The starting design is a helical minibinder of 92 residues, modelled against the β-strands and neighbouring loops of a DUF6908 domain-containing protein from Halobacteria.

The target sequence is: MNVVREILRAMNIESIDELDINDPVTITVQGYDDLTIERIADCQVSVAHHYVQRGDLMCDPEVVFAIDDDQWIPIEYTQHPLVHKYDKTGLDIDAFLKRWNTNLRNQGFLRAARNNCNRSE

The starting design is: NKKKYKEKLEALLESPQGREFQGLLDLAYEEWSDEEIEEYIEKLKKQYEKAKEVYEEAKKAKDLKIMRAAERLIYRTIATIEELEEILKKRQ

Folding the sequences together gives this model.
Amino acid sequence: MNVVREILRAMNIESIDELDINDPVTITVQGYDDLTIERIADCQVSVAHHYVQRGDLMCDPEVVFAIDDDQWIPIEYTQHPLVHKYDKTGLDIDAFLKRWNTNLRNQGFLRAARNNCNRSE
Amino acid sequence: NKKKYKEKLEALLESPQGREFQGLLDLAYEEWSDEEIEEYIEKLKKQYEKAKEVYEEAKKAKDLKIMRAAERLIYRTIATIEELEEILKKRQ
């Protein structure tokens, strides 16, 4: 998912080592659920759209990537309420990731990230 | 000033099981004996129950971040138990 790396770069984050664990980055685009990028372990990054339903935090979807030598390997996919896939050697979801990457770009999440960085100066 | 459920989550993440889920420890289950696999499944069942307690306490406190972290631990624990059970089935 190249769009996520471009978003982090737009926020002056060159590697996941620069993210604090459990301190999410949130990107808001009007009309879409927020995109959250969160380092959840030393070498794991969560990318998710969230919404809240009856007090529960729902993922639609979440993909967790294990980072191995700058490779982002999808190891976990969650789509509430019924879908969970976990494979520490890697999930076979490339077609989904290509579509999601295109959607995030077209929906304006990269542009929003660039605008937020310029405003925080 | 940490809330008790946050300390419970930290303890779960520091265990061998939690470290394995964080990618800090590689447990090569495929090479374990049946008895070792069965023993680890029992540890994972205990982890599951503790992670559920963390989730419910965090939900009562409306702590969405800790709820999601606990839920991720719950889901990964269930998936790992299923993988281990499949390994045992294939050995029969």
């Amino acid at each position: 998912m190249n769009v996520v790396r471009e978003i982090l770069r737009a926020m002056n984050i060159e590697s996941i080592d620069e993210l604090d664990i459990n301190d999410p980055v949130t990107i808001t685009v009007q009309g879409y659920d927020d995109l959250t990028i969160e380092r959840i372990a030393d070498c794991q990054v969560s990318v998710a759209h969230h919404y809240v339903q009856r007090g529960d935090l729902m993922c639609d979807p979440e993909v967790v990537f294990a980072i191995d030598d700058d490779q982002w390997i999808p190891i976990e996919y969650t789509q509430h309420p019924l879908v969970h896939k976990y494979d520490k050697t890697g999930l076979d979801i490339d077609a989904f990731l290509k579509r999601w990457n295109t959607n995030l770009r077209n929906q304006g999440f990269l542009r929003a990230a660039r605008n937020n960085c310029n405003r925080s100066e | 000033n940490k809330k008790k459920y946050k300390e419970k989550l930290e303890a779960l993440l520091e265990s061998p099981q939690g470290r394995e889920f964080q990618g800090l420890l590689d447990l090569a289950y495929e090479e374990w004996s049946d008895e070792e696999i069965e023993e680890y499944i029992e540890k994972l069942k205990k982890q599951y129950e503790k992670a559920k307690e963390v989730y419910e306490e965090a939900k009562k406190a409306k702590d969405l971040k800790i709820m999601r972290a606990a839920e991720r631990l719950i889901y990964r624990t269930i998936a790992t138990i299923e993988e281990l059970e499949e390994i045992l089935k294939k050995r029969q």

All structures and binding outcomes here are computational estimates, and none has been measured.

The binder's fourth helix lies across the target's strands, where its Arg68 and Arg72 pair with target Glu62 and its Arg76 with target Glu76. From the third helix, binder Tyr55 and Lys59 meet target Asp56. The second helix supplies binder Glu20, Phe21 and Gln22, which reach target Lys88, Gln44 and Ala41 respectively. Each trial alters the best design so far, called the parent, and is judged against it.

The first trial is A69I, at a fourth-helix alanine with no lasting contact with the target. Introducing A69I is predicted to leave binding about the same, so it is not kept. The isoleucine only grazes target Asn22, apparently too lightly to matter.

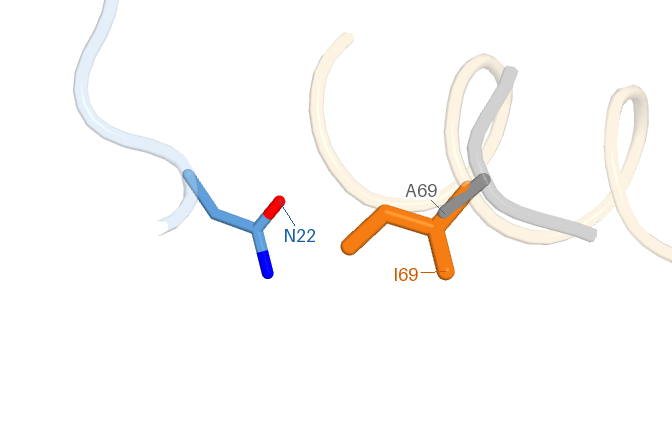
A69I is shown near target Asn22, with the old side chain in gray, the new one in orange and the target in blue. In every panel, a dashed line is a polar contact in that particular model; the text counts only contacts that most of the models share.

Next, R76F replaces the fourth-helix arginine that hydrogen-bonds to target Gln44, forms a salt bridge with target Glu76 and rests against target Tyr86. R76F probably impairs binding severely. The binder can no longer be placed reliably on the target. A phenyl ring might lie against a tyrosine, but it offers neither charge nor hydrogen-bond donors, which this site seems to need.

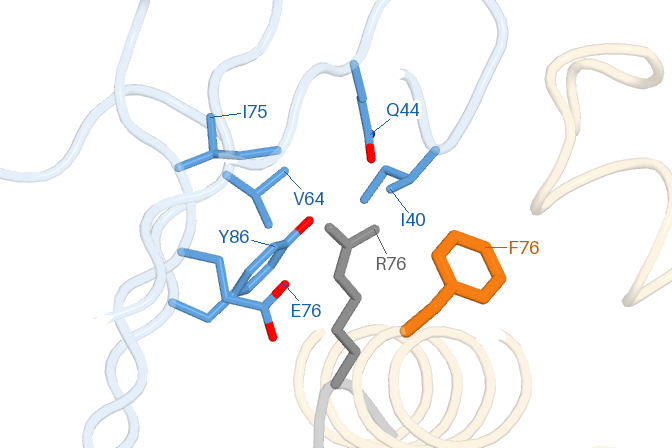
R76F is shown with target Gln44, Glu76 and Tyr86.

R76K puts a lysine at the same spot beside target Gln44, Glu76 and Tyr86. As a result of R76K, predicted affinity decreases, though less than with phenylalanine. Lysine keeps the salt bridge and the packing but loses the hydrogen bond to target Gln44. New salt bridges, from binder Asp26 to target Lys88 and binder Arg72 to target Glu38, do not compensate. Charge seems to do part of the job, while arginine's broad guanidinium group can also serve a neighbouring partner.

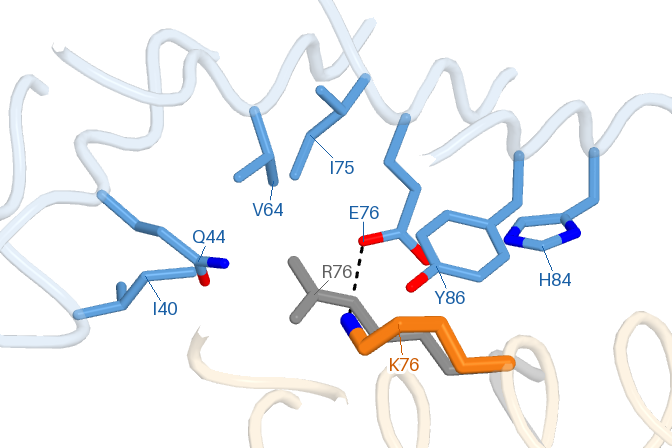
R76K is shown with target Gln44, Glu76 and Tyr86.

One helical turn back, R72W replaces an arginine that lies against target Ile40 and pairs with target Glu62. Following R72W, this binder is expected to bind far less tightly. No dependable binding arrangement emerges, and either the lost charge or the bulky indole could be responsible.

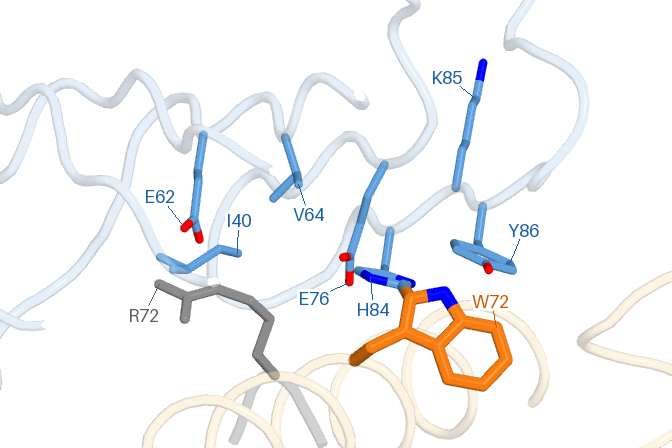
R72W is shown with target Ile40, Glu62, Val64 and Glu76.

R72N offers target Ile40 and Glu62 a small polar side chain in place of that arginine. Predicted binding after R72N is far worse than the parent's, and the binder's placement is again uncertain. Since small and large replacements both fail, bulk alone is an unlikely explanation. Neither can carry a positive charge to the target's glutamate.

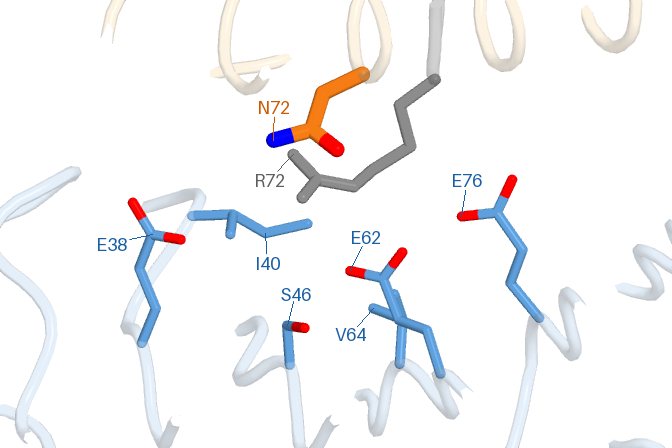
R72N is shown with target Glu38, Ile40, Ser46 and Glu62.

R76M returns to the arginine that meets target Gln44, Glu76 and Tyr86. Introducing R76M is predicted to lower binding sharply, and no convincing complex forms. Methionine is long and flexible but uncharged, so the milder loss with lysine suggests that charge matters here.

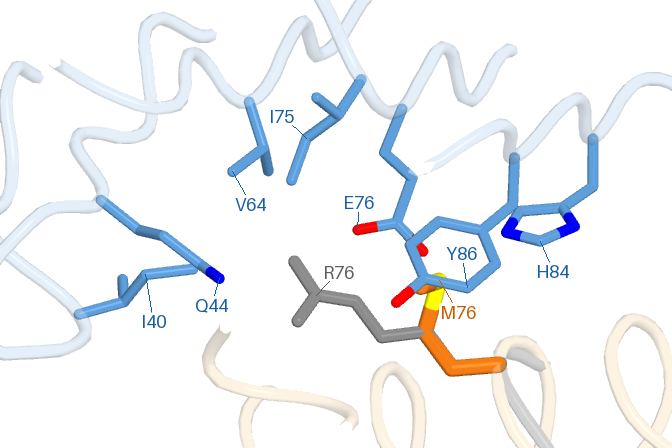
R76M is overlaid on the parent's pose, with target Gln44, Glu76 and Tyr86.

On the third helix, K59R changes a lysine that sits against target Gly55 and pairs with target Asp56. K59R probably makes little difference to binding, and the starting design remains the parent. Arginine keeps the salt bridge and trades the glycine contact for a hydrogen bond to the backbone of target Arg54. Either positive side chain seems adequate.

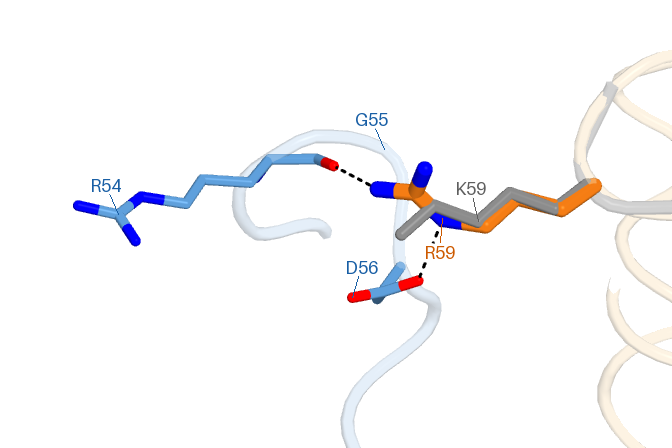
K59R is shown with target Arg54, Gly55 and Asp56.

Q22Y/W32M/E71Q changes three binder positions together. Gln22 on the second helix touches target Ala41, Trp32 lies in a loop without a stable target contact, and Glu71 on the fourth helix leans on and hydrogen-bonds to target His80. As a result of these substitutions, predicted affinity increases, and this design becomes the parent.

Binder Tyr22 covers target Ile40 as well as Ala41, binder Gln71 hydrogen-bonds to the backbone of target Leu57, and binder Met32 stays out of the interface. Elsewhere, binder Tyr55 also bonds to that backbone, binder Lys59 settles against target Asp56, and binder Leu64 meets target Val52, while binder Arg68 loses its salt bridge to target Glu62. Broader nonpolar packing and the new backbone bonds may explain the gain, but no single substitution can take the credit.

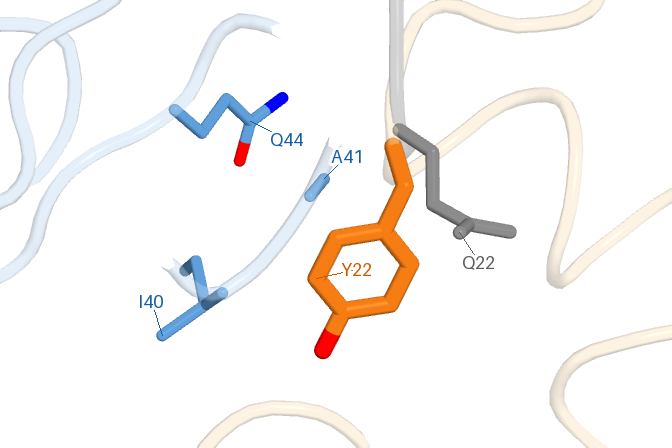
Q22Y is shown with target Ile40, Ala41 and Gln44.

In Y29Q/Y55M/R68Y, the binder's loop residue Tyr29 starts out just brushing target Lys88. Binder Tyr55 hydrogen-bonds to target Asp56 and the Leu57 backbone, and binder Arg68 now pairs with target Glu38 while lying against target His50 and Leu57. Following these substitutions, the binder is expected to bind far less tightly.

Binder Gln29 and Met55 make no lasting contacts, and binder Tyr68 packs against target Pro24, Thr36, His50 and Leu57 without a salt bridge. The whole binder shifts: its Tyr22 leaves target Ile40 and meets target Glu76 and Tyr86, and its Glu20 and Phe21 lose their bonds to the target. Removing polar anchors at binder positions 55 and 68 plausibly lets it slide, though the effects cannot be separated.

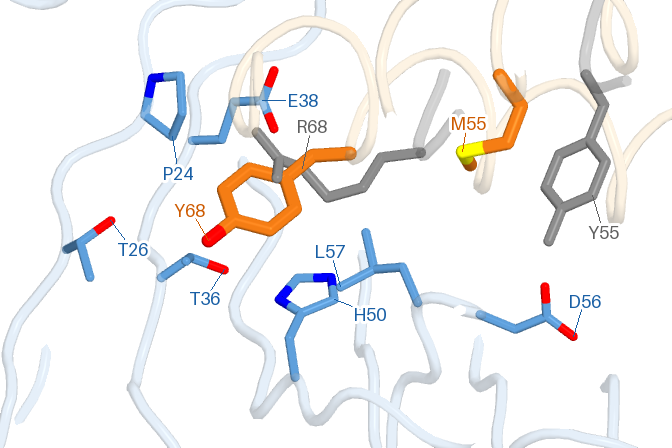
R68Y and Y55M are shown with target Glu38, His50, Asp56 and Leu57.

L13K alters a first-helix leucine that has no regular partner on the target. Predicted binding after L13K is better than the parent's, and the substitution is carried forward. The lysine hydrogen-bonds to Asn22 in a target loop, although packing is lost between binder Tyr22 and target Ile40 and between binder Lys59 and target Asp56. A long side chain with a polar tip probably helps by bringing the first helix into the interface.

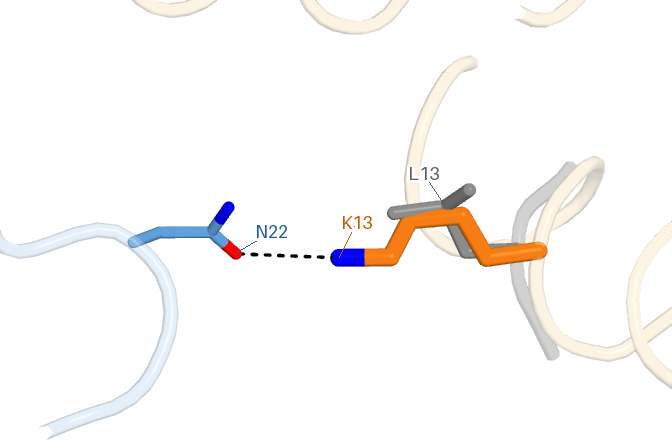
L13K is shown with target Asn22.

L27I swaps a binder loop leucine that lightly touches target Lys88. Introducing L27I is predicted to leave binding intact but no better, so the parent stays. The isoleucine's backbone hydrogen-bonds to target Lys88, which may gain little over that lysine's interactions with water.

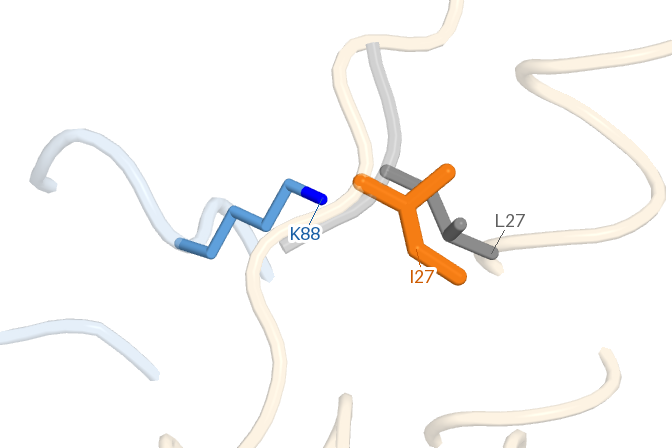
L27I is shown with target Lys88.

K59Y revisits the lysine that rests on target Gly55 and pairs with target Asp56. K59Y probably impairs binding. Tyrosine only skims target Arg54 and Asp56, binder Tyr55 and Met67 lose contacts with target Leu57, and binder Leu64 leaves target Val52. Gains elsewhere, including a salt bridge from binder Arg68 to target Glu62, do not make up for this. Since arginine is tolerated here, positive charge is the likely requirement.

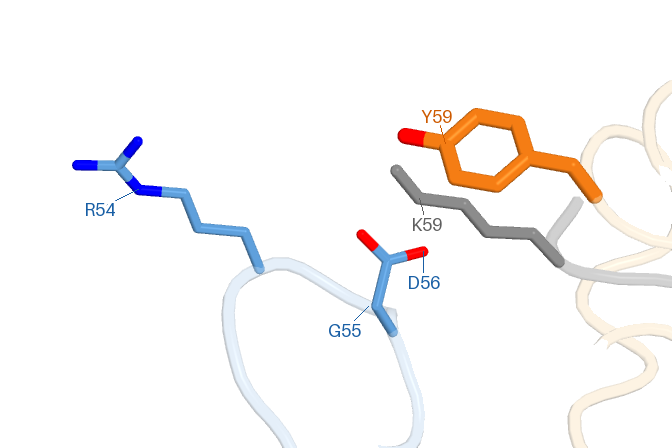
K59Y is shown with target Arg54, Gly55 and Asp56.

L64E replaces the fourth-helix leucine that packs against target Val52. As a result of L64E, computed affinity decreases. Glutamate makes only glancing contact with target Val52 and Leu57, and this nonpolar patch probably offers a carboxylate nothing in return for the water it would have to shed.

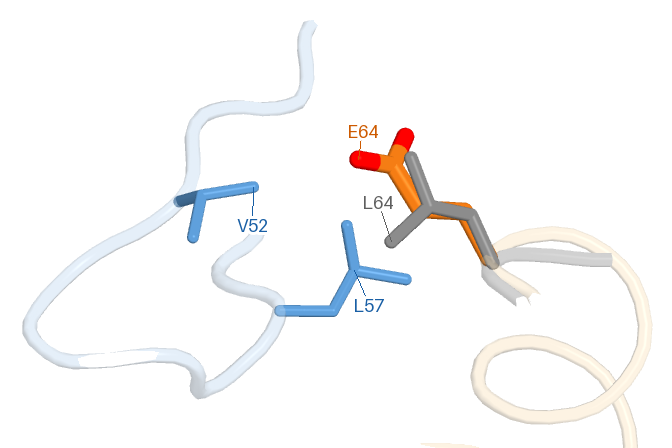
L64E is shown with target Val52 and Leu57.

Y22P changes the second-helix tyrosine lying on target Ala41. Following Y22P, this binder is expected to bind much less tightly. Proline makes no stable contact, and the bonds from binder Glu20 to target Lys88 and binder Phe21 to target Gln44 disappear too. With its constrained ring and missing amide hydrogen, proline likely distorts the backbone that positions these neighbours.

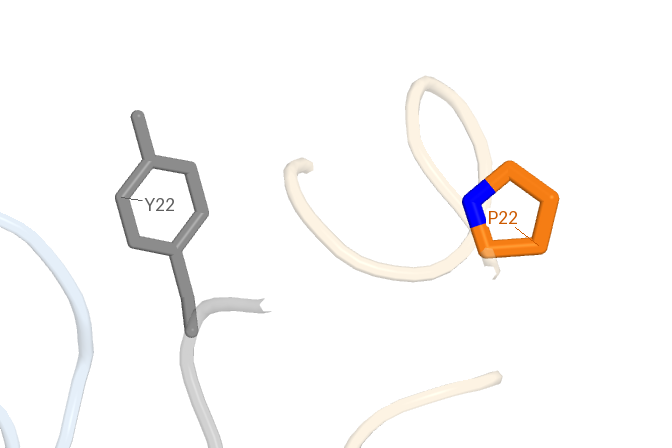
Y22P is shown with the parent overlaid on the variant's pose and no target residue near enough to draw.

R72F/R76L/A79S runs along the fourth helix. In this parent, binder Arg72 pairs with target Glu38 and Glu62, hydrogen-bonds to target Ser46 and lies on target Ile40. Binder Arg76 still meets target Gln44, Glu76 and Tyr86, and binder Ala79 touches that same tyrosine. Predicted binding after these substitutions is far worse than the parent's, with no trustworthy placement on the target. That fits the earlier arginine replacements, and leaves the effect of A79S alone unknown.

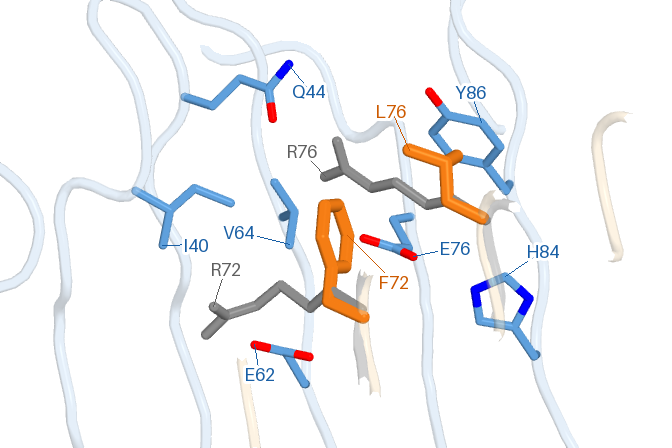
R72F and R76L are overlaid on the parent's pose, with target Ile40, Gln44, Glu62, Glu76 and Tyr86.

F21E alters a second-helix residue whose backbone hydrogen-bonds to target Gln44. Introducing F21E is predicted to lower binding greatly. The backbone bond survives, so the contacts do not explain the loss. One possibility is that the phenyl ring supports the binder's own fold in a way that glutamate cannot.

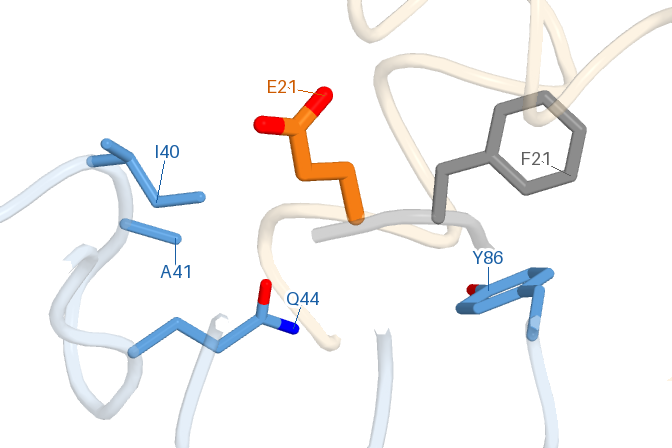
F21E is shown with target Ile40, Ala41, Gln44 and Tyr86.

Next door, E20G replaces the glutamate that forms a salt bridge with target Lys88. E20G probably impairs binding by a wide margin. Glycine has no lasting contact with the target, and beyond giving up the charge pair, its flexibility may loosen the second helix.

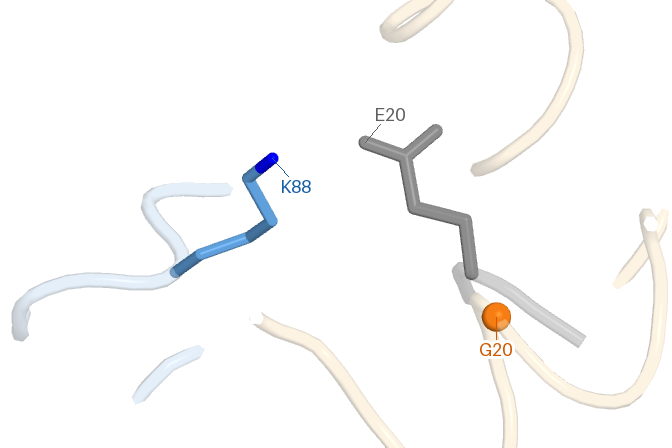
E20G is shown with target Lys88.

K4E/E7K/A69I reverses two charges on the first helix and retries isoleucine on the fourth, all at positions without consistent target contacts. With these substitutions, predicted affinity holds, and the parent is retained. Binder Glu4 and Lys7 stay out of the interface. Binder Ile69 packs against target Asn22 while binder Arg68 comes away from target His50, perhaps an even trade.

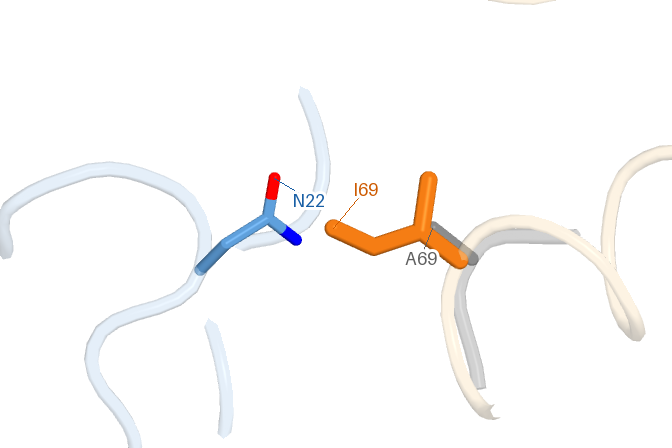
A69I is shown with target Asn22.

K65R changes a fourth-helix lysine that lies against target Asn22 and hydrogen-bonds to its backbone. Following K65R, this binder is expected to bind about as tightly as the parent, so the substitution is not kept. Arginine rests on target Pro24 instead, suggesting that this target loop accepts more than one arrangement.

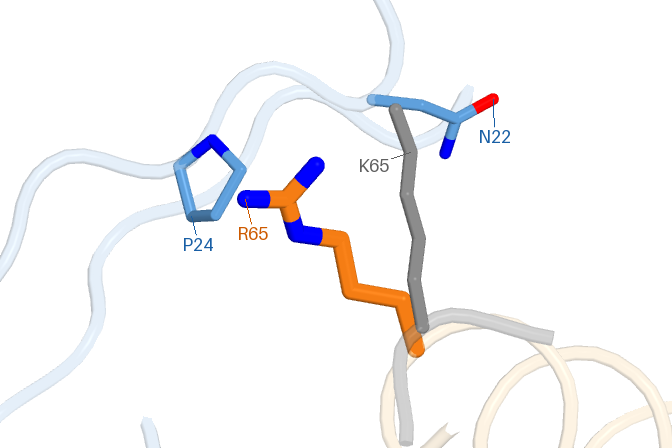
K65R is shown with target Asn22 and Pro24.

The best design overall carries L13K/Q22Y/W32M/E71Q. It is predicted to bind far better than the starting design, and its interface is modelled with confidence.

Its sequence is: NKKKYKEKLEALKESPQGREFYGLLDLAYEEMSDEEIEEYIEKLKKQYEKAKEVYEEAKKAKDLKIMRAAQRLIYRTIATIEELEEILKKRQ

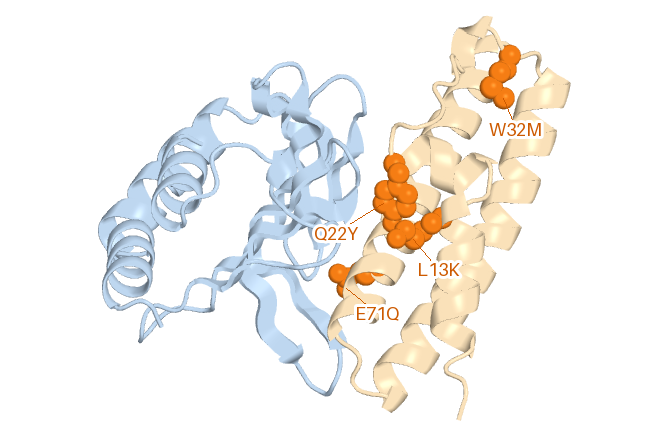
The whole final complex is shown with the target in pale blue, the binder in pale orange and the side chains of L13K/Q22Y/W32M/E71Q as orange spheres.

The predictions favor a binder that meets the acidic residues on this target's strands with long, positive side chains. Binder Arg72 faces target Glu38 and Glu62, and binder Arg76 faces target Glu76 and Gln44. Every uncharged replacement tried at these positions fares very badly, and even lysine falls short at 76. Binder position 59 accepts lysine or arginine opposite target Asp56, but does worse with tyrosine. Binder Tyr55 and Arg68 also look worth keeping, though they are only tested in combination.

Around that centre, the predictions favor binder Glu20 opposite target Lys88, binder Phe21 beside it, a nonpolar binder Leu64 on target Val52, and binder Lys13 reaching target Asn22. Binder Tyr22, Met32 and Gln71 are favored as a set, while binder positions 4, 7, 27, 65 and 69 tolerate the substitutions tried without clear benefit. The changes to avoid, for the sake of predicted affinity, are neutralizing the central arginines, placing glutamate at binder position 21 or 64, and putting glycine at 20 or proline at 22 in the second helix.